Let us begin with an aspartate. It sat in a loop of our target, a nuclear transport factor 2 family protein from Acetobacteraceae, and the starting nanobody gathered its N-terminus, CDR1 and CDR3 around it.

Here was the target: MDFAARKQLDPARRLQMLEDAEEIRWMKAYYAQVCDDKFTKDHVARPQEEIDAAVRPMVERVFAEDAVWGGSPNGEPPIQGREAIFQRLRISTWTFAMHYYVNPVIEVDGDRAHARWMLWEPCTAVDTNTAMWMSAVSEDDYIRTPAGWRLKNYVVHYKFLTPFDRPWTHR

And here was the starting binder: QVQLVETGGGLVQPGGSLRLSCTASGFKFSIAPMTWYRQAPGKQRELVAVIYNDGSYTNYTDSVRGRFTISRDNTKNMVYLQMNSLKPEDTAVYYCNVMNSLSWGQGTQVTVSS

This is the structural model for those sequences.
Amino acid sequence: MDFAARKQLDPARRLQMLEDAEEIRWMKAYYAQVCDDKFTKDHVARPQEEIDAAVRPMVERVFAEDAVWGGSPNGEPPIQGREAIFQRLRISTWTFAMHYYVNPVIEVDGDRAHARWMLWEPCTAVDTNTAMWMSAVSEDDYIRTPAGWRLKNYVVHYKFLTPFDRPWTHR
Amino acid sequence: QVQLVETGGGLVQPGGSLRLSCTASGFKFSIAPMTWYRQAPGKQRELVAVIYNDGSYTNYTDSVRGRFTISRDNTKNMVYLQMNSLKPEDTAVYYCNVMNSLSWGQGTQVTVSS
Repeated sequence: MDFAARKQLDPARRLQMLEDAEEIRWMKAYYAQVCDDKFTKDHVARPQEEIDAAVRPMVERVFAEDAVWGGSPNGEPPIQGREAIFQRLRISTWTFAMHYYVNPVIEVDGDRAHARWMLWEPCTAVDTNTAMWMSAVSEDDYIRTPAGWRLKNYVVHYKFLTPFDRPWTHR
Repeated sequence: QVQLVETGGGLVQPGGSLRLSCTASGFKFSIAPMTWYRQAPGKQRELVAVIYNDGSYTNYTDSVRGRFTISRDNTKNMVYLQMNSLKPEDTAVYYCNVMNSLSWGQGTQVTVSS
């Protein structure tokens, strides 16, 4: 819905849409923060017990029970279900990563929402200990529940994943 | 130097079994999630299976689920792929790799023919 059309809604509906978008932004930021906090400043994964203690509450707050998490650059099949998502996210596929989800377009329609996020992610490769960087688009679907918004579908579409010293123009 | 050496391929009849092995060196294997990929002639390389660093989680592409089993031995820096109930469609060069890695070994040829 464009901004001109939004002016035609009553104030209570407009306020709800702003609060919905704010909750969705917060959920994505929370997801990113927990993922990034798996690593110390020395690019070493924290003890598994500490990772699990942070990841489990985030997965329960952010993801729907039947959520899908997908779009790995290596072709890994989408992961379905909150417990399976926890088991995937408790594992570190890098030795360092930062998730910059920026420039969201969030469209709320009643009890459903869609958001398109740009992802910029510096990361450190496990095998070579080399600097990598990635650019991607996250296409997310959300549902409203009695306990708040939940991420129902999370799919990442990669633009590139390359070494820092051989960027996307040399792949 | 990261090195990945795949072995155990060969010619087998449909319904047969093979066990692939991968020896890894040059990096800290015990913290690395590992994958098996395959590439059939004229096709893109596709993921077959993943196993996370401590072996606590595995996943498979749908076409092999229930027939293939990935495993690892962190004391030997080895990852394995047990392939049962093989079909002609499984014919490919099989590669192991660190998840999200851009480095590839030579692979091992698996041929399933009657």

All the structures and binding effects you will meet were computed rather than measured. Numbering runs sequentially along each chain, without an antibody scheme.

That aspartate was D127. The binder's V2, F27 and V98 lay against it, and S101 hydrogen-bonded to it. Nearby, the binder's N100 met target P73, N74 and W94, while Y52 in CDR2 engaged target E76, R88 and I91. Each trial changed the best design so far, which I will call the template.

## Trial 1: positions 26 and 101

Variant G26I+S101T was predicted to be affinity-preserving. In CDR1, isoleucine rested on target D127, which glycine had only grazed. In CDR3, threonine kept a hydroxyl and with it the hydrogen bond to D127, and added a backbone bond to target N74. But the binder's Y37, L47 and V50 lost contacts along target N74 to E76, so gains and losses may have cancelled. The template stayed as it was.

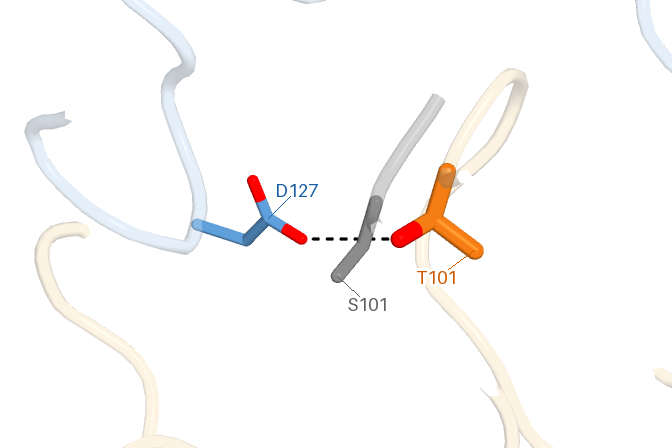
S101T beside target D127, with the old side chain in gray, the new one in orange and the target in blue. Dashes in these pictures mark polar contacts in a single prediction; the description keeps to bonds found in a majority of the models.

## Trial 2: positions 33 and 52

With P33M+Y52F, predicted binding weakened sharply. The binder's Y52 had hydrogen-bonded to target E76 and R88, while P33 in CDR1 had skimmed target I91 to T93. The variant could not be placed reliably, so we had no new contacts to read. Phenylalanine lacks the hydroxyl for those bonds, which made it a suspect, though the longer methionine could also have contributed.

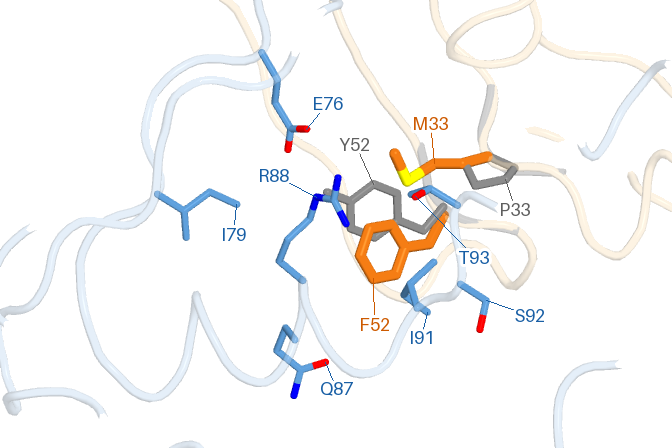
Y52F and P33M, with the variant laid onto the earlier pose, near target E76, R88, I91 and T93.

## Trial 3: positions 57, 98 and 100

The Y57R+V98H+N100W variant was expected to leave this binder far less able to bind the target. In the template, Y57 of CDR2 had brushed target E76 and I79, V98 had leaned on target D127, and N100 had hydrogen-bonded to target N74. No dependable complex emerged. Two larger rings may have crowded CDR3, but their effects could not be separated from the arginine's.

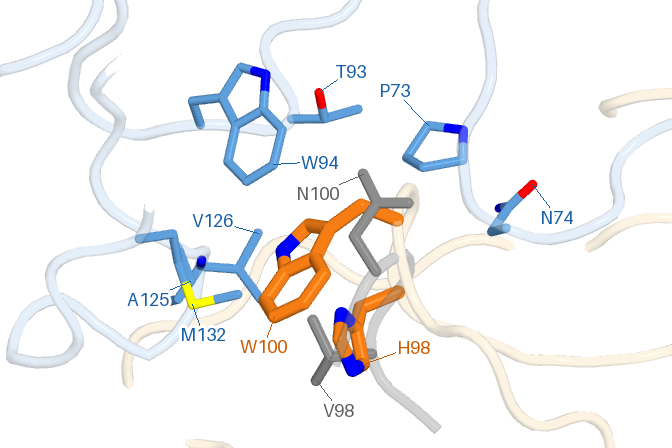
N100W and V98H among target P73, N74, W94 and M132.

## Trial 4: positions 52 and 56

As far as modelled binding went, Y52W+S56P was detrimental. Tryptophan spread over target R88 and I91 to T93, but lacked tyrosine's hydrogen bonds to E76 and R88. Position 56, also in CDR2, made no lasting contact as serine or proline. The binder shifted, and its Y37 let go of target N74. Extra ring surface seemed a poor substitute for the hydroxyl, although proline may also have altered the loop.

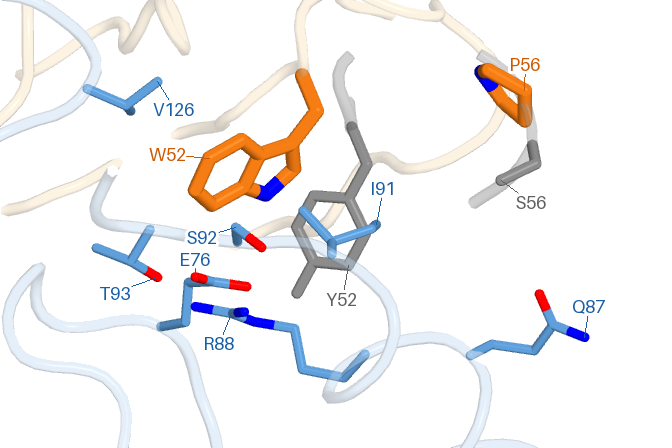
Y52W and S56P, with target E76, R88, I91, S92 and T93.

## Trial 5: positions 57 and 98

Variant Y57V+V98R was computed to be affinity-lowering. Arginine turned simple packing against target D127 into a salt bridge, and the new valine reached target Q87. Yet the binder's V2 and S101 lost their hold on D127, and its Y37 lost a bond to the target backbone. Perhaps the arginine displaced more around that busy aspartate than its charge repaid.

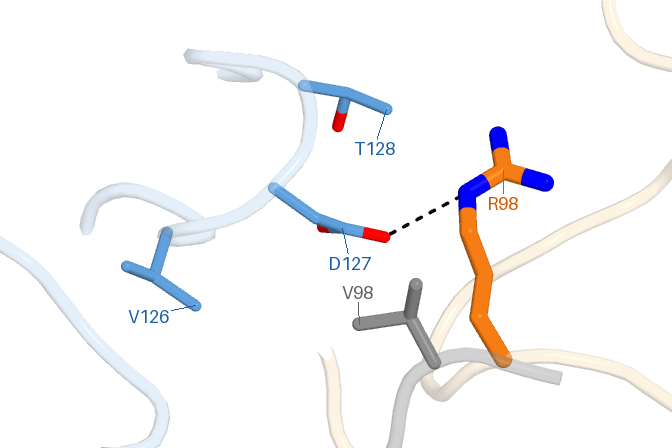
V98R beside target V126, D127 and T128.

## Trial 6: positions 52 and 59

With Y52F+N59H, modelled binding fell steeply. The binder's N59, in CDR2, had only fringed target E76, P77 and I79, and the variant found no convincing placement. Y52F had now fared badly with two different companions. That strengthened the inference that a hydroxyl was needed beside the target's charged E76 and R88, though neither trial isolated it.

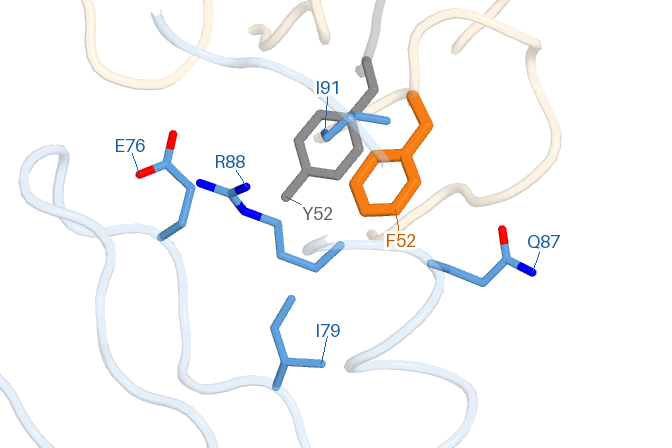
Y52F near target E76, I79, R88 and I91.

## Trial 7: positions 26 and 33

The G26F+P33L variant was predicted to be less able to bind. Both CDR1 changes turned glancing contacts into packing, phenylalanine against target V126 and D127, leucine against target R88 and I91. Meanwhile the binder's F27 came off target D127, and its V50 off target E76. The added bulk may have won its contacts at the expense of the existing fit.

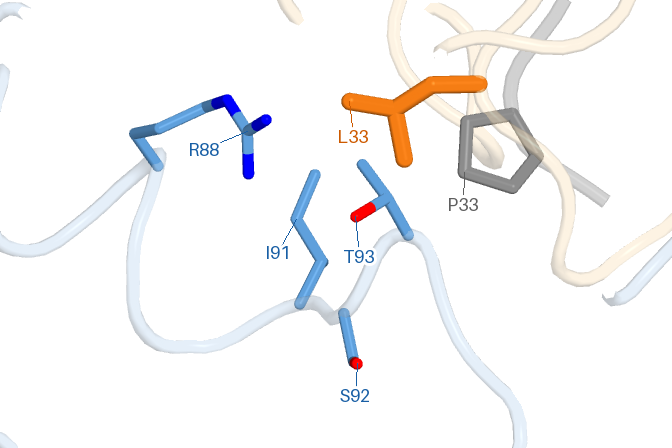
P33L facing target R88, I91, S92 and T93.

## Trial 8: positions 54 and 100

For predicted binding, D54W+N100T was harmful. In CDR2, aspartate had scarcely reached target R90, and tryptophan found no stable partner. Threonine left the asparagine's site at target P73, N74 and W94, lay against A125 and M132, and hydrogen-bonded to D127 and T128. The binder moved, losing framework contacts through V2 and Y37, and the new bonds apparently did not compensate.

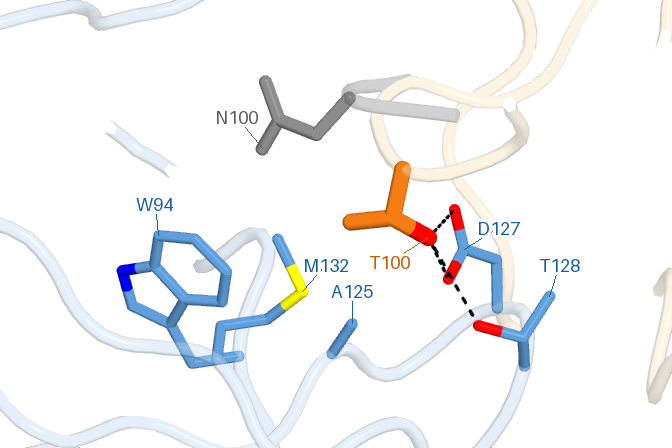
N100T, with the old binder laid onto the new pose, near target A125, D127, T128 and M132.

## Trial 9: positions 26, 31 and 101

Variant G26L+I31F+S101R was modelled as strongly affinity-lowering. The binder's I31 had rested on target V126, while its G26 had grazed target D127 and its S101 had bonded there. All three changes enlarged residues facing one target loop. Crowding was plausible, but without a trustworthy structure it remained a guess.

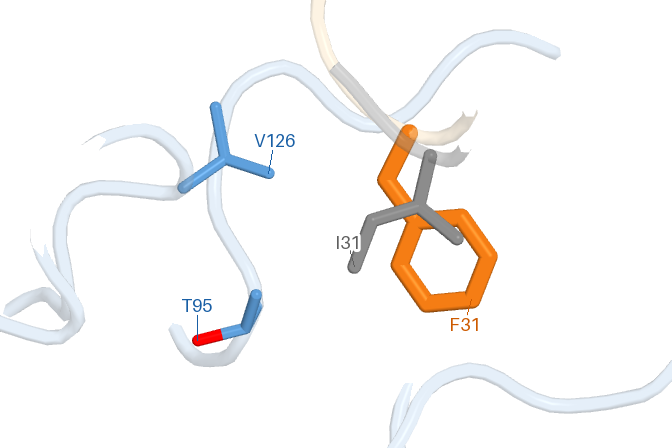
I31F beside target T95 and V126.

## Trial 10: positions 57 and 100

With Y57S+N100W, computed binding weakened greatly. Serine removed a lightly engaged CDR2 ring, and tryptophan replaced the asparagine nestled against target P73 and W94. As in trial 3, no reliable arrangement was found. Tryptophan may have been too large here, although both variants also gave up the binder's Y57.

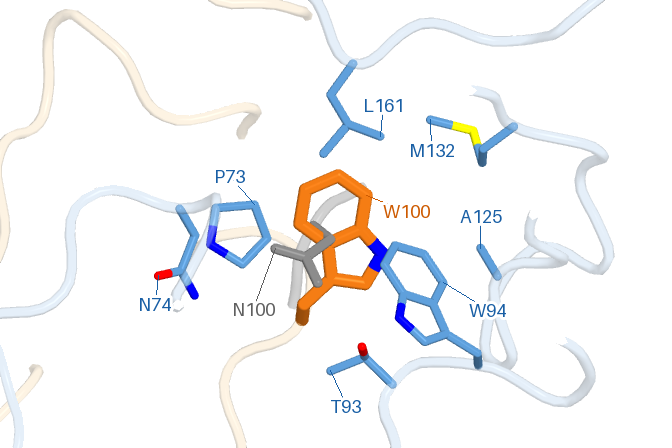
N100W among target P73, W94, A125, M132 and L161.

## Trial 11: positions 98 and 100

The V98L+N100L variant was expected to be much less able to bind. One leucine lengthened the side chain against target D127, and the other removed the polar amide beside target N74. The placement was too uncertain for contacts to explain the loss, but simply making CDR3 greasier had not helped. Our template was still the starting design.

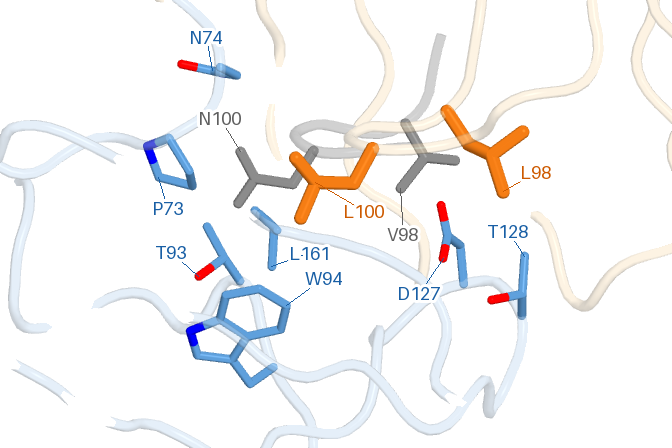
N100L and V98L, with target P73, N74, W94 and D127.

## Trial 12: positions 100 and 101

As far as predicted binding went, N100F+S101H was beneficial. Phenylalanine kept the contacts with target P73 and W94 and extended to A125, M132 and L161. It gave up the bond to target N74 but made a backbone hydrogen bond to D127. Histidine lost serine's bond to D127 and merely brushed target T128.

The binder resettled, with its A32 arriving on target D127 as its V2 and F27 left. A flat ring probably suited this hydrophobic patch, reaching further than leucine without tryptophan's bulk, though the histidine's share was unknown. Both changes entered the template.

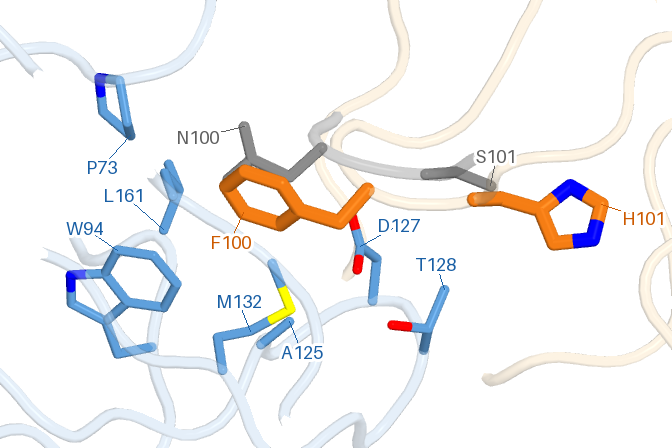
N100F and S101H, with the old binder laid onto the new pose, among target P73, W94, D127, M132 and L161.

## Trial 13: positions 27, 31 and 57

Variant F27I+I31N+Y57F was predicted to be affinity-enhancing. After the shift, the binder's Y57 had lain on the target helix at Q87, R88 and I91. Phenylalanine kept those contacts and added target I79, and the binder's N59 gained a hydrogen bond to target E76. In CDR1, position 27 stayed marginal and position 31 loosened from target V126. A less polar ring may have sat better beside the isoleucines, but no change was tested alone. All three were carried forward.

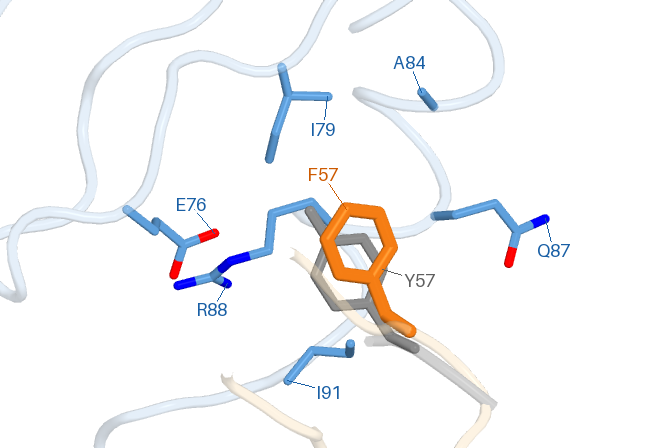
Y57F against target I79, Q87, R88 and I91.

## Trial 14: positions 100 and 102

With F100Y+L102Y, modelled binding held steady. The binder's Y100 still lay against target W94, A125 and L161, but lost P73 and T93 and traded the backbone bond to D127 for packing. Its Y102 touched target P163, just as leucine had. The patch seemed to accept either six-membered ring, and the template was unchanged.

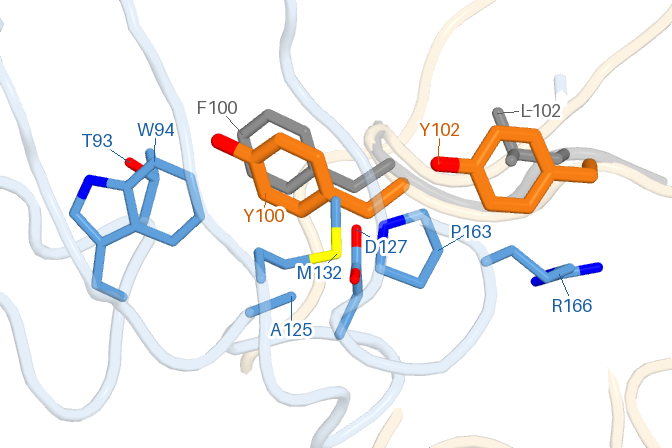
F100Y and L102Y near target W94, A125, D127 and P163.

## Trial 15: positions 101 and 102

The H101N+L102E variant was expected to leave the binder better able to bind. Glutamate exchanged leucine's contact with target P163 for a salt bridge to target R166, while asparagine, like histidine, hardly met target T128. Elsewhere, the binder's Y52 gained a hydrogen bond to target N74, and its F100 regained target M132, lost in trial 13. Charge pairing was the likeliest explanation, though the changes came together. Both joined the template.

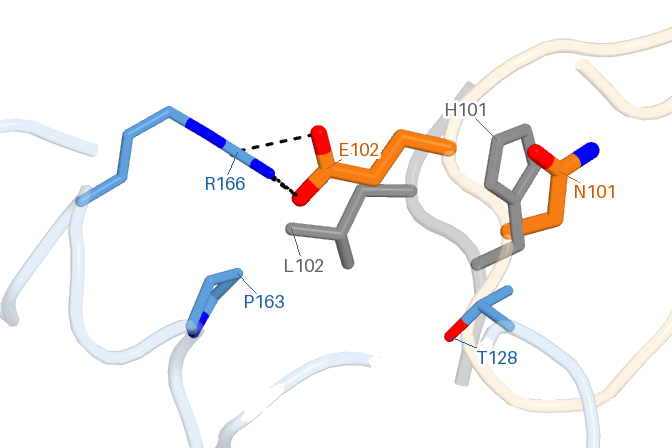
L102E and H101N, with target T128, P163 and R166.

## Trial 16: positions 52, 57 and 102

For computed binding, Y52W+F57Y+E102S was severely detrimental. Tryptophan lay on target I91 and S92 but forfeited the hydrogen bonds to N74, E76 and R88. Serine abandoned the salt bridge to target R166. The restored tyrosine at binder position 57 did bond to target E76, but that apparently could not offset polar losses in both CDR2 and CDR3. The template stood.

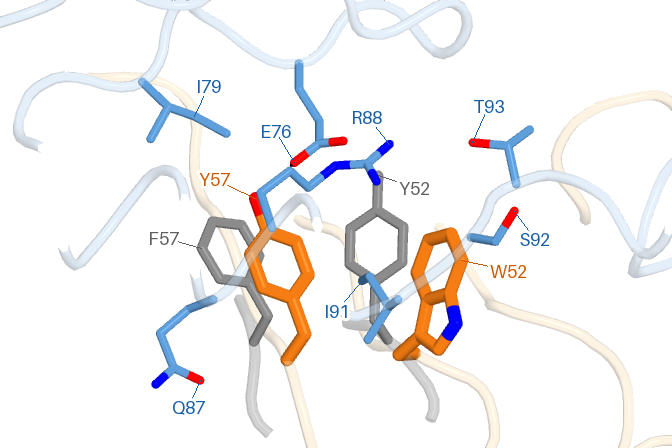
Y52W and F57Y near target E76, Q87, R88, I91 and S92.

## Trial 17: positions 27 and 56

Variant I27D+S56D was modelled as affinity-lowering. The binder's D27 lost isoleucine's faint contact with target D127, while its D56 settled on target I91, which serine had only skimmed. In CDR3, V98 and F100 lost packing against target D127, and F100 also left target P73. Repulsion between aspartates, or a charge against a hydrophobic side chain, could have been responsible. Neither change was kept.

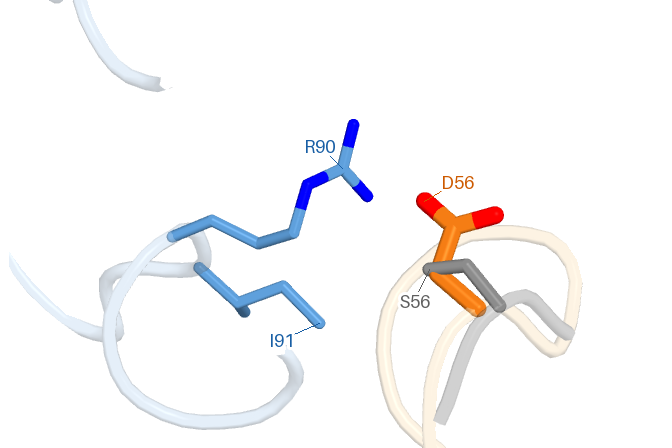
S56D beside target R90 and I91.

## What this target wanted

The best design overall was the template from trial 15: QVQLVETGGGLVQPGGSLRLSCTASGIKFSNAPMTWYRQAPGKQRELVAVIYNDGSFTNYTDSVRGRFTISRDNTKNMVYLQMNSLKPEDTAVYYCNVMFNESWGQGTQVTVSS

It carried F27I+I31N+Y57F+N100F+S101N+L102E and was predicted to bind far better than the start, with a confidently modelled interface.

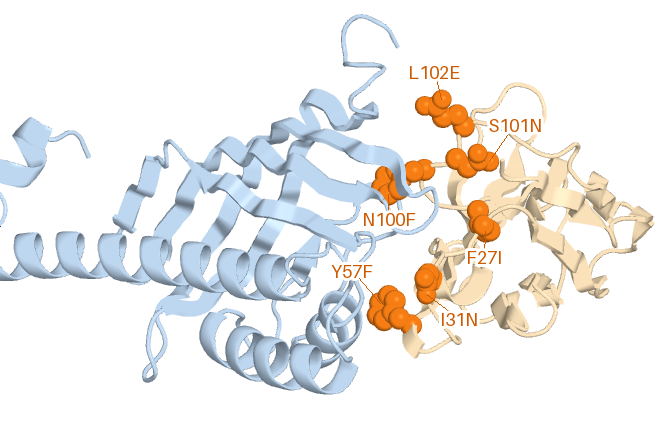
The whole final complex, with the target in pale blue, the binder in pale orange and side chains that differ from the start as orange spheres.

So what should you take away? In CDR3, the predictions favored phenylalanine at 100, with tyrosine tolerated, against the target's hydrophobic patch around W94, A125 and L161. They also favored glutamate at 102, opposite target R166. Our opening aspartate, D127, ended up held by the binder's small A32 and V98 and by backbone bonds from its M99 and F100.

In CDR2, they favored tyrosine at 52, hydrogen-bonding to target N74, E76 and R88, and phenylalanine at 57, lying across target I79 and the helix. The binder's L47, V50 and N59 supported these around target E76.

They disfavored variants that replaced the binder's Y52, enlarged its P33 or V98, put tryptophan, leucine or threonine at 100, or added aspartates at 27 and 56. Because changes always came in groups, each preference remained an inference. Together, they pointed to moderately sized rings on the hydrophobic surfaces, a hydroxyl and an acid by the target's arginines, and compact side chains around D127.